Reshaping a minibinder against a cyanobacterial DUF985 protein

The target, a DUF985 domain-containing protein from Cyanobacteriota (possibly one domain of it): MPHPEGGWYRELHRSPDQVQRQDGAERSAMTAILFLLPAGAVSCWHRVIGGDEVWTHIDGATLELFQCQGNGTGLKHDALHASNPIQVVPAHTWQAARSLGEYSLMSCCVGPGFEFSDFEMARQHPATERPKLPHPELI

The starting minibinder, 75 residues long: SVKEMDKKVAKMSEKEKKEFHEKIIKEGKKYLKEQGEDPNAQLSVADMVEVAKKMGISFKNYLFVDAKFEWKPIN

Backbone model:
């Protein structure tokens, strides 16, 4: 059975310029991807360490974007589409997403640039250590 | 049905996935030709959805098979 893993992406750009983050890590100045989320797939609760992420709606159905603090407070729910196309997820903020139709095609830009070592999924932790997140179906 | 095809795709070997991917490419070229376009052009996402419909598979499973060769899955 296919498992919804968090969509599909294609890297568009990885800046050749390097910057140093406040925590001392070296990263590309910025990265950009196309992110494709079809019906039945979910971008499960995760966070990006050390980088802000800009979501921009490009094509397809409305994308629901959820943001939350690590203690489960401050739930923010945005509907991204042509009339409200851009939302920012600050570094360390928990996020999840799903499409409201056949697909949503997004641009996701991260600055300083993304490395998978910055990527943390809630489900990687035991339930007792996991952040208290709403919408548990998105874990 | 789409439901039955989804079950079949989930159980495919790597060889079967490669063969199915080649069928996706062939159907995509056929679709572009029918639209009066270059059959070797890159399909739009909307075109991919239409190809998946013609093949009787969900768009998610179209991407699952195609993504092994064109799009990278995210975790």
């Amino acid at each position: 059975m296919p498992h919804p893993e968090g969509g599909w992406y294609r890297e568009l750009h990885r800046s050749p310029d390097q910057v140093q983050r406040q925590d001392g890590a070296e990263r590309s100045a910025m990265t950009a991807i196309l992110f494709l989320l079809p019906a039945g797939a979910v971008s499960c609760w995760h966070r990006v360490i050390g980088g802000d992420e800009v979501w921009t709606h490009i094509d397809g159905a409305t994308l629901e974007l959820f943001q939350c603090q690590g203690n489960g407070t401050g739930l923010k729910h945005d509907a991204l589409h042509a009339s409200n196309p851009i939302q920012v997820v600050p570094a360390h903020t928990w996020q999840a997403a799903r499409s409201l139709g056949e697909y949503s095609l997004m641009s996701c830009c991260v600055g300083p640039g993304f490395e998978f070592s910055d990527f943390e999924m809630a489900r990687q932790h035991p339930a007792t250590e996991r952040p208290k997140l709403p919408h548990p179906e998105l874990i | 049905s789409v439901k039955e095809m989804d079950k079949k795709v989930a159980k495919m070997s790597e060889k079967e996935k490669k063969e199915f991917h080649e069928k996706i490419i062939k159907e995509g070229k056929k679709y572009l030709k029918e639209q009066g376009e270059d059959p070797n052009a890159q399909l739009s996402v909307a075109d991919m959805v239409e190809v998946a419909k013609k093949m009787g598979i969900s768009f998610k499973n179209y991407l699952f098979v195609d993504a092994k060769f064109e799009w990278k899955p995210i975790n």

The site lies mostly on the target's strands, where Trp8, Leu34, Leu36, Pro38 and Tyr103 offer aromatic and aliphatic surface. The binder covers it with its third and fourth helices and the loop residue Trp71, while a short terminal strand makes backbone hydrogen bonds with target Gly7 and Tyr9.

All structures and binding effects here are model predictions, and experiments might show otherwise. Each trial alters the working design, meaning the best so far, and is compared with it. Residues belong to the binder unless marked as the target's.

Trial 1. Val49 touches target Tyr103, and Phe59 rests against target Leu36, Pro38 and Tyr103. What do Val49Ile and Phe59Leu do?

Prediction: The modelled interface deteriorates, and the starting design stays. The variant cannot be placed reliably, so its contacts are unknown. Leucine may cover the patch less fully than a ring, or isoleucine may crowd it.

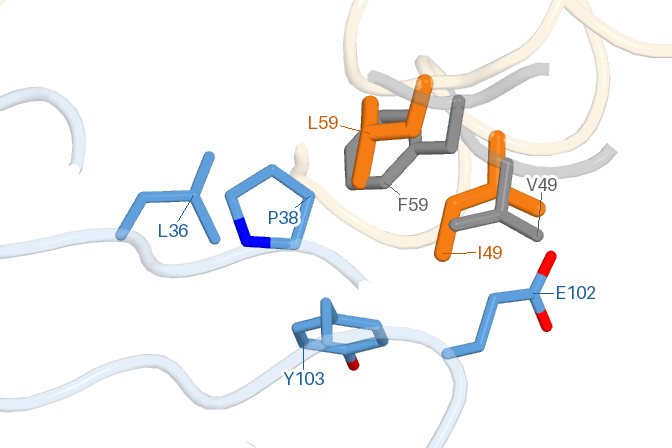
Phe59Leu and Val49Ile near target Leu36, Pro38 and Tyr103, with old side chains gray, new ones orange and target residues blue. In every panel, a dashed line is a polar contact in that particular model; the text counts only contacts that most of the models share.

Trial 2. Lys72 lies against target Tyr9 and pairs with its backbone, while Asn75 touches target Phe119 and Met121. How do Lys72Ile and Asn75Glu fare?

Prediction: The pair is predicted to be neutral and is not kept. Ile72 preserves the pairing, which needs no particular side chain, and Glu75 meets target His3 instead. Leu63 loses a backbone hydrogen bond to target Trp8, and Ile74 stops touching that residue.

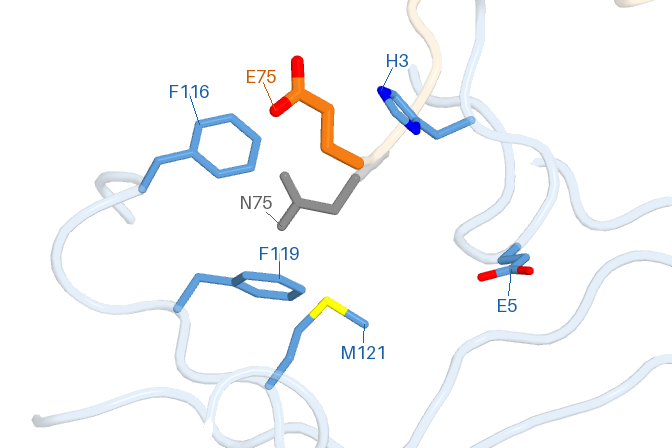
Asn75Glu with target His3, Phe119 and Met121.

Trial 3. Ala10 grazes target Met1, while Leu63, Ala67 and Trp71 gather around target Trp8. What follows from Ala10Glu, Leu63Trp, Ala67Ile and Trp71Phe?

Prediction: These changes are expected to hurt and are dropped. No dependable bound structure emerges. Resizing three neighbours of one tryptophan may spoil the fit around it.

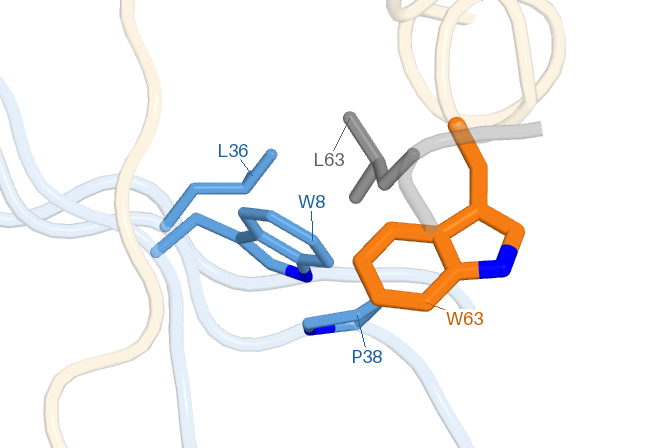
Leu63Trp beside target Trp8, Leu36 and Pro38.

Trial 4. Val45 touches target Tyr103, Phe64 brushes target Trp8, Trp71 covers target Trp8 to Arg10, and Ile74 contacts target Gly6 to Tyr9 and Phe35. What about Val45Trp, Phe64Trp, Trp71Asp and Ile74Leu?

Prediction: The modelled interaction gets weaker, so the set is discarded. Its binding geometry is uncertain. Putting a charge in place of a broad ring could be costly, though no single change can be blamed.

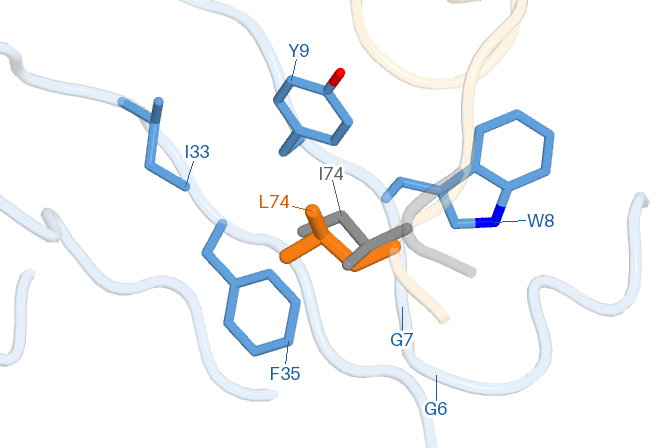
Ile74Leu among target Gly6, Gly7, Trp8, Tyr9 and Phe35.

Trial 5. Ala10 just reaches target Met1, and Leu63 sits against target Trp8, Leu36 and Pro38. What is the effect of Ala10Arg with Leu63Asn?

Prediction: The pair is predicted to be harmful and is left behind. The model settles on no clear arrangement. Asparagine is close to leucine in size, but its polar amide may suit this greasy patch poorly.

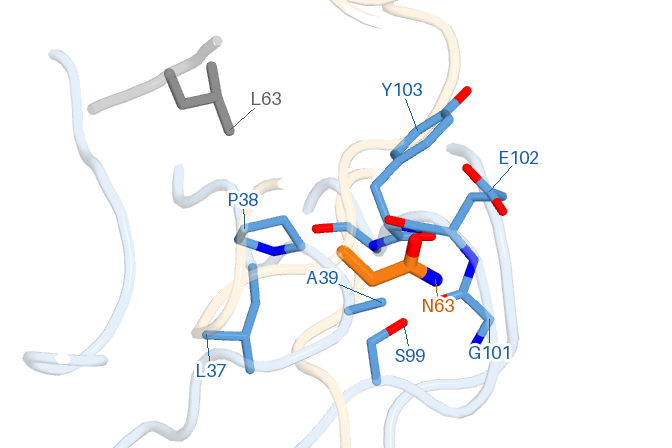
Leu63Asn overlaid on the working design's pose, near target Pro38, Glu102 and Tyr103.

Trial 6. Ala10 skims target Met1, Phe59 and Leu63 share target Leu36 and Pro38, and Pro73 touches target Trp8. How does the binder respond to Ala10Tyr, Phe59Thr, Leu63Ala and Pro73Ser?

Prediction: The modelled interface deteriorates, and nothing is carried forward. New contacts cannot be assigned with confidence, but the smaller side chains at 59 and 63 plausibly bury less nonpolar surface.

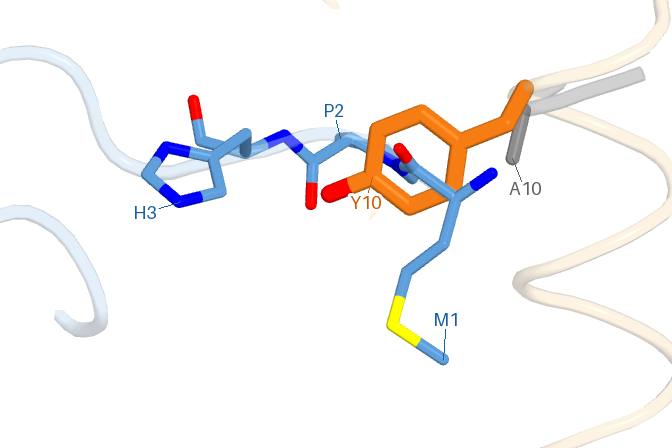
Ala10Tyr overlaid on the working design's pose, with target Met1, Pro2 and His3.

Trial 7. Val45 leans on target Tyr103, and Lys60 on target Pro38 and Gly40. What happens with Val45Trp and Lys60Phe?

Prediction: The two aromatics are predicted to be deleterious and are not adopted. The binder's position becomes uncertain. Added hydrophobic bulk needs room, which these rings may lack.

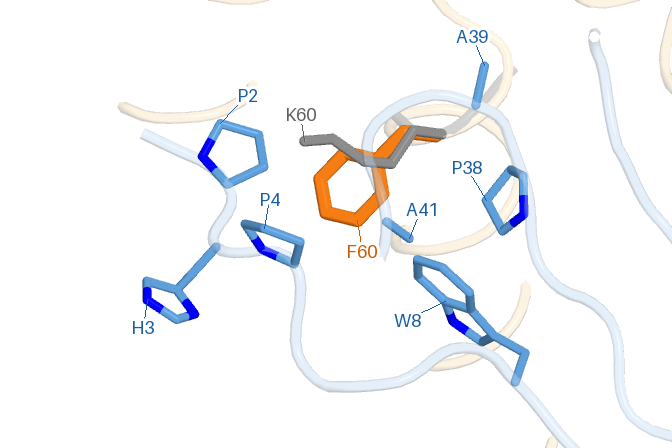
Lys60Phe overlaid on the working design's pose, near target Pro4, Trp8 and Pro38.

Trial 8. Neither Val2 in the first helix nor Lys68 in the fourth contacts the target consistently. What comes of Val2Thr and Lys68Pro?

Prediction: They are predicted to be harmless but bring no gain, so the working design stands. Neither new residue holds a contact, and the hydrogen bond from Leu63's backbone to target Trp8 disappears at little apparent cost.

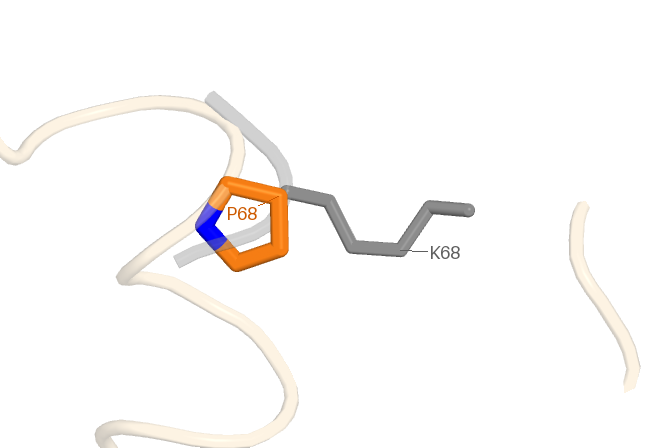
Lys68Pro, with no target residue near enough to draw.

Trial 9. Phe64 in the fourth helix lightly touches target Trp8, and Lys72 in the strand pairs with target Tyr9. What do Phe64Leu and Lys72Leu bring?

Prediction: The modelled interface improves greatly, and this becomes the working design. Leu64 grazes target Leu36 and Pro38, while Leu72 keeps the pairing. The binder shifts: Gln42 gains a hydrogen bond to the backbone of target Glu11, Val45 moves to target Leu34, both Val45 and Val49 leave target Tyr103, and Phe59 trades target Leu36 for target Asp59. This reseating may explain the gain, though neither change is tested alone.

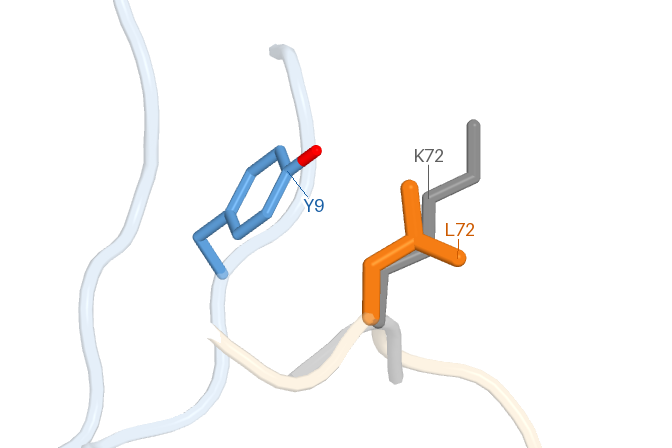
Lys72Leu next to target Tyr9.

Trial 10. Trp71 now spans target Trp8, Tyr9, Arg10, Leu34, Leu36 and Leu105, and Ile74 meets target Gly6, Gly7, Tyr9 and Phe35. How do Trp71Asp and Ile74Val perform?

Prediction: The modelled interaction gets much weaker, and both are dropped. No trustworthy placement remains. A small, charged aspartate probably cannot replace an indole across so much nonpolar surface, and valine trims the strand's side chain too.

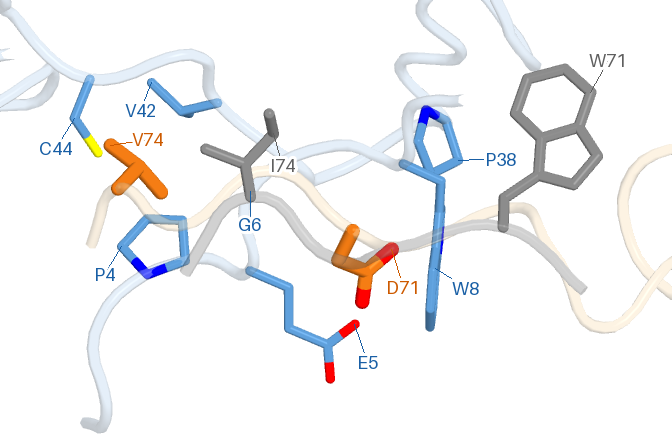
Trp71Asp and Ile74Val overlaid on the working design's pose, near target Gly6, Trp8 and Pro38.

Trial 11. Gly56 sits in a loop without lasting target contact, and Leu72 lies along target Tyr9. What results from Gly56Asn and Leu72Thr?

Prediction: The pair is predicted to be beneficial and joins the working design. Asn56 makes no regular contact and Thr72 keeps leucine's, so contacts do not explain the gain. Threonine's general preference for strands may contribute.

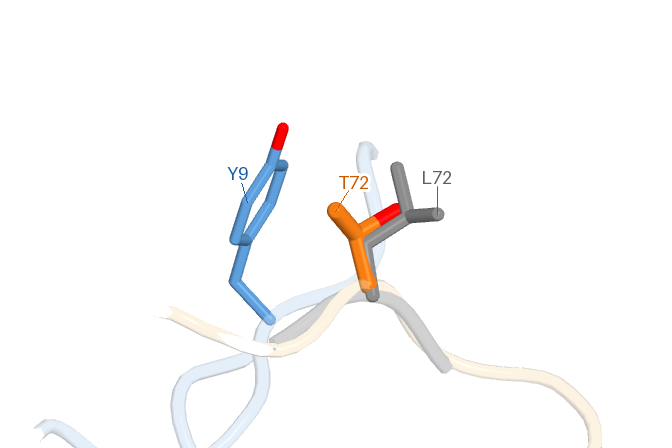
Leu72Thr alongside target Tyr9.

Trial 12. Late in the fourth helix, Lys68 now brushes target Met1 and Trp8, while Glu70 has no regular target partner. What do Lys68Pro and Glu70Thr do?

Prediction: They are expected to hurt badly and are not kept. Pro68 holds no contact, and Thr70 just reaches target Arg10. The binder moves, returning Val45 and Val49 to target Tyr103 and breaking the hydrogen bonds from Gln42 to target Glu11 and Leu43 to target Arg10. Two poor helix formers close together may distort the approach to Trp71.

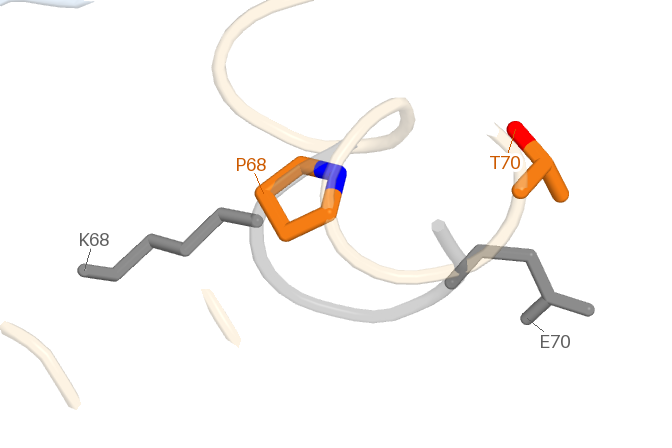
Lys68Pro and Glu70Thr, with the old binder overlaid on the new pose and no target residue near enough to draw.

Trial 13. Phe59 rests on target Asp59 and Leu105, while Leu64 skims target Trp8, Leu36 and Pro38. What about Phe59Leu with Leu64Met?

Prediction: The modelled interface deteriorates, leaving the working design as it is. Met64 settles against target Leu36, Pro38 and Tyr103, but Leu59 only grazes target Asp59 and Tyr103. Target Leu105 gains Val45 but loses Leu63, and the Leu43 hydrogen bond to target Arg10 goes. These losses may outweigh methionine's closer fit.

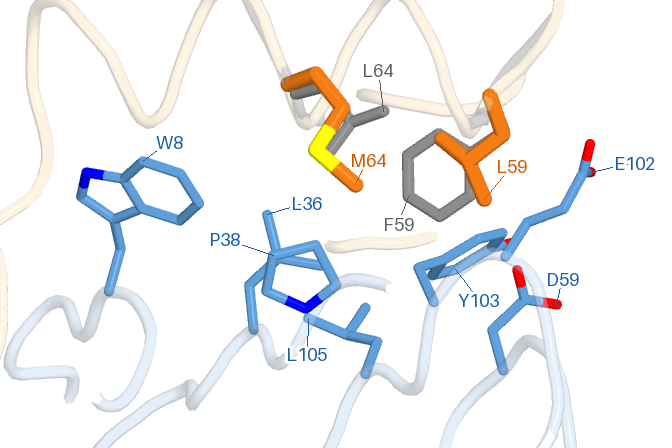
Leu64Met and Phe59Leu with target Leu36, Pro38, Asp59, Tyr103 and Leu105.

Trial 14. Gln42 bonds to the backbone of target Glu11 and touches target Leu12, while Trp71 stretches between target Trp8 and Leu105. How do Gln42Tyr and Trp71Ile fare?

Prediction: The pair is predicted to be highly deleterious and is discarded. The bound arrangement is unresolved. Losing the amide's hydrogen bond, the indole's reach, or both could be responsible.

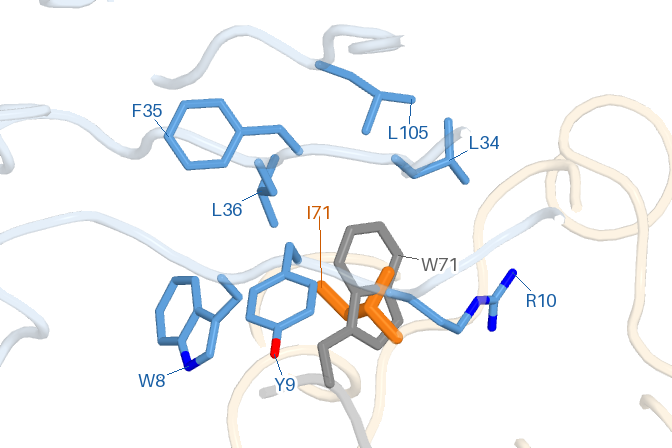
Trp71Ile overlaid on the working design's pose, with target Trp8, Arg10, Leu34, Leu36 and Leu105.

Trial 15. Val65 lacks a consistent target contact, and Lys68 lightly touches target Met1 and Trp8. What follows from Val65Leu and Lys68Pro?

Prediction: The modelled interaction stays about as strong, and the pair is not adopted. Leu65 finds no steady partner, Pro68 lies against target Trp8, and Gln42 leaves target Leu12. Proline seems tolerable here, which points to Glu70Thr, alone or with proline, as the problem in trial 12.

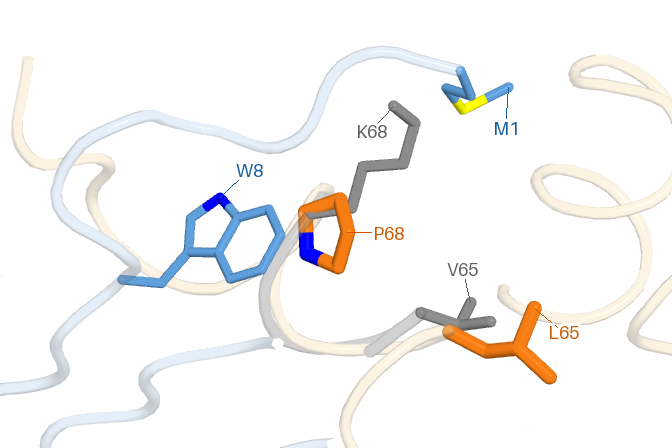
Lys68Pro and Val65Leu with target Met1 and Trp8.

Trial 16. Glu19 in the second helix, Ala41 in a loop and Asn61 in the fourth helix hold no target contacts, while Lys68 grazes target Met1 and Trp8. What happens with Glu19Lys, Ala41Arg, Asn61Thr and Lys68Pro?

Prediction: The modelled interaction gets stronger, and all four are carried forward. Pro68 rests on both target Met1 and Trp8, the other three still hold no contacts, and Gln42 leaves target Leu12. Proline's ring may suit these nonpolar neighbours, but it brings no evident gain in trial 15, so the other changes may matter indirectly.

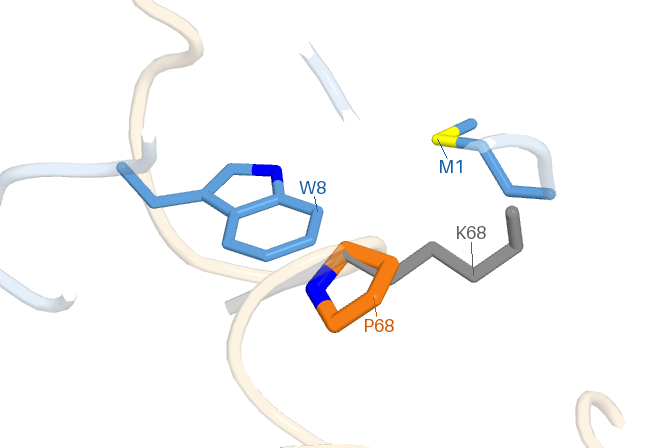
Lys68Pro beside target Met1 and Trp8.

Trial 17. Leu64 brushes target Leu36 and Pro38, Pro68 and Trp71 share target Trp8, and Thr72 pairs with target Tyr9. What comes of Leu64Glu, Pro68Lys, Trp71Phe and Thr72Lys?

Prediction: The modelled interface deteriorates sharply, and the set is dropped. The variant has no reliable placement. A charge beside nonpolar residues and a smaller ring at 71 are plausible causes, inseparable here from the restored lysines.

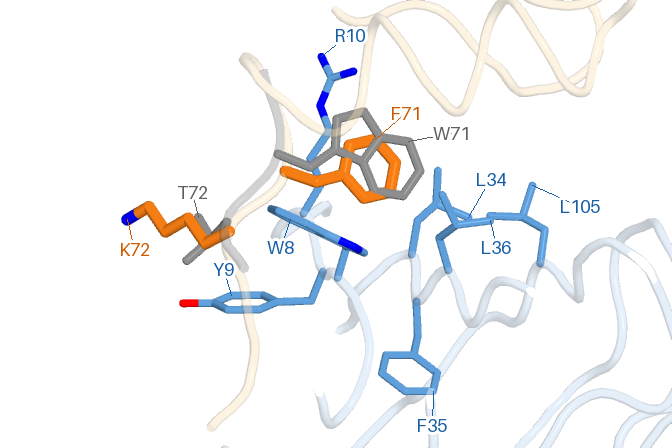
Trp71Phe and Thr72Lys with target Trp8, Tyr9, Arg10, Leu34 and Leu105.

The best design overall comes from trial 16 and is predicted to bind far better than the start. It carries Glu19Lys, Ala41Arg, Gly56Asn, Asn61Thr, Phe64Leu, Lys68Pro and Lys72Thr, and its interface is modelled with confidence.

Its sequence: SVKEMDKKVAKMSEKEKKKFHEKIIKEGKKYLKEQGEDPNRQLSVADMVEVAKKMNISFKTYLLVDAPFEWTPIN

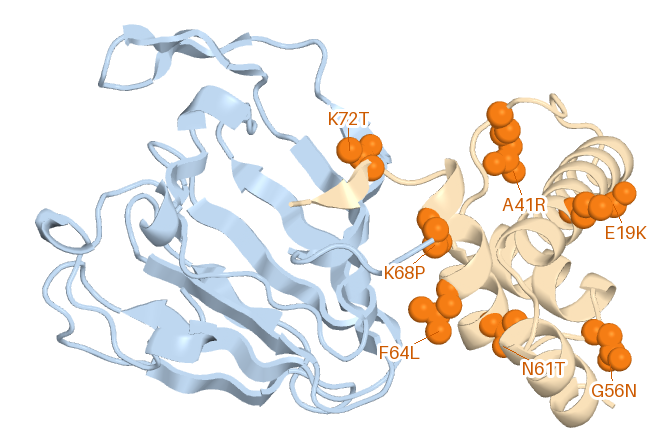
The whole final complex, with the target pale blue, the binder pale orange and side chains that differ from the start as orange spheres.

The predictions favor a nonpolar centre: tryptophan at 71 across target Trp8, Leu34, Leu36 and Leu105, phenylalanine at 59 and leucine at 63 near target Leu105, and valine at 45 on target Leu34. Compact Ala67, Pro68 and Pro73 surround target Trp8, with leucine at 64 on the margin. Thr72 and Ile74 pair their backbones with target Tyr9, Gly6 and Gly7. Polar contacts complete the model, with hydrogen bonds from Gln42 and Glu14 to the backbones of target Glu11 and Met1, and salt bridges from Lys60 to target Glu102 and Asp66 to target Arg10.

The predictions disfavor replacing Trp71 or Leu63, shrinking Phe59, placing tryptophan at 45, and combining Pro68 with Thr70. Because every trial makes several changes, these cautions apply most firmly to the combinations tried.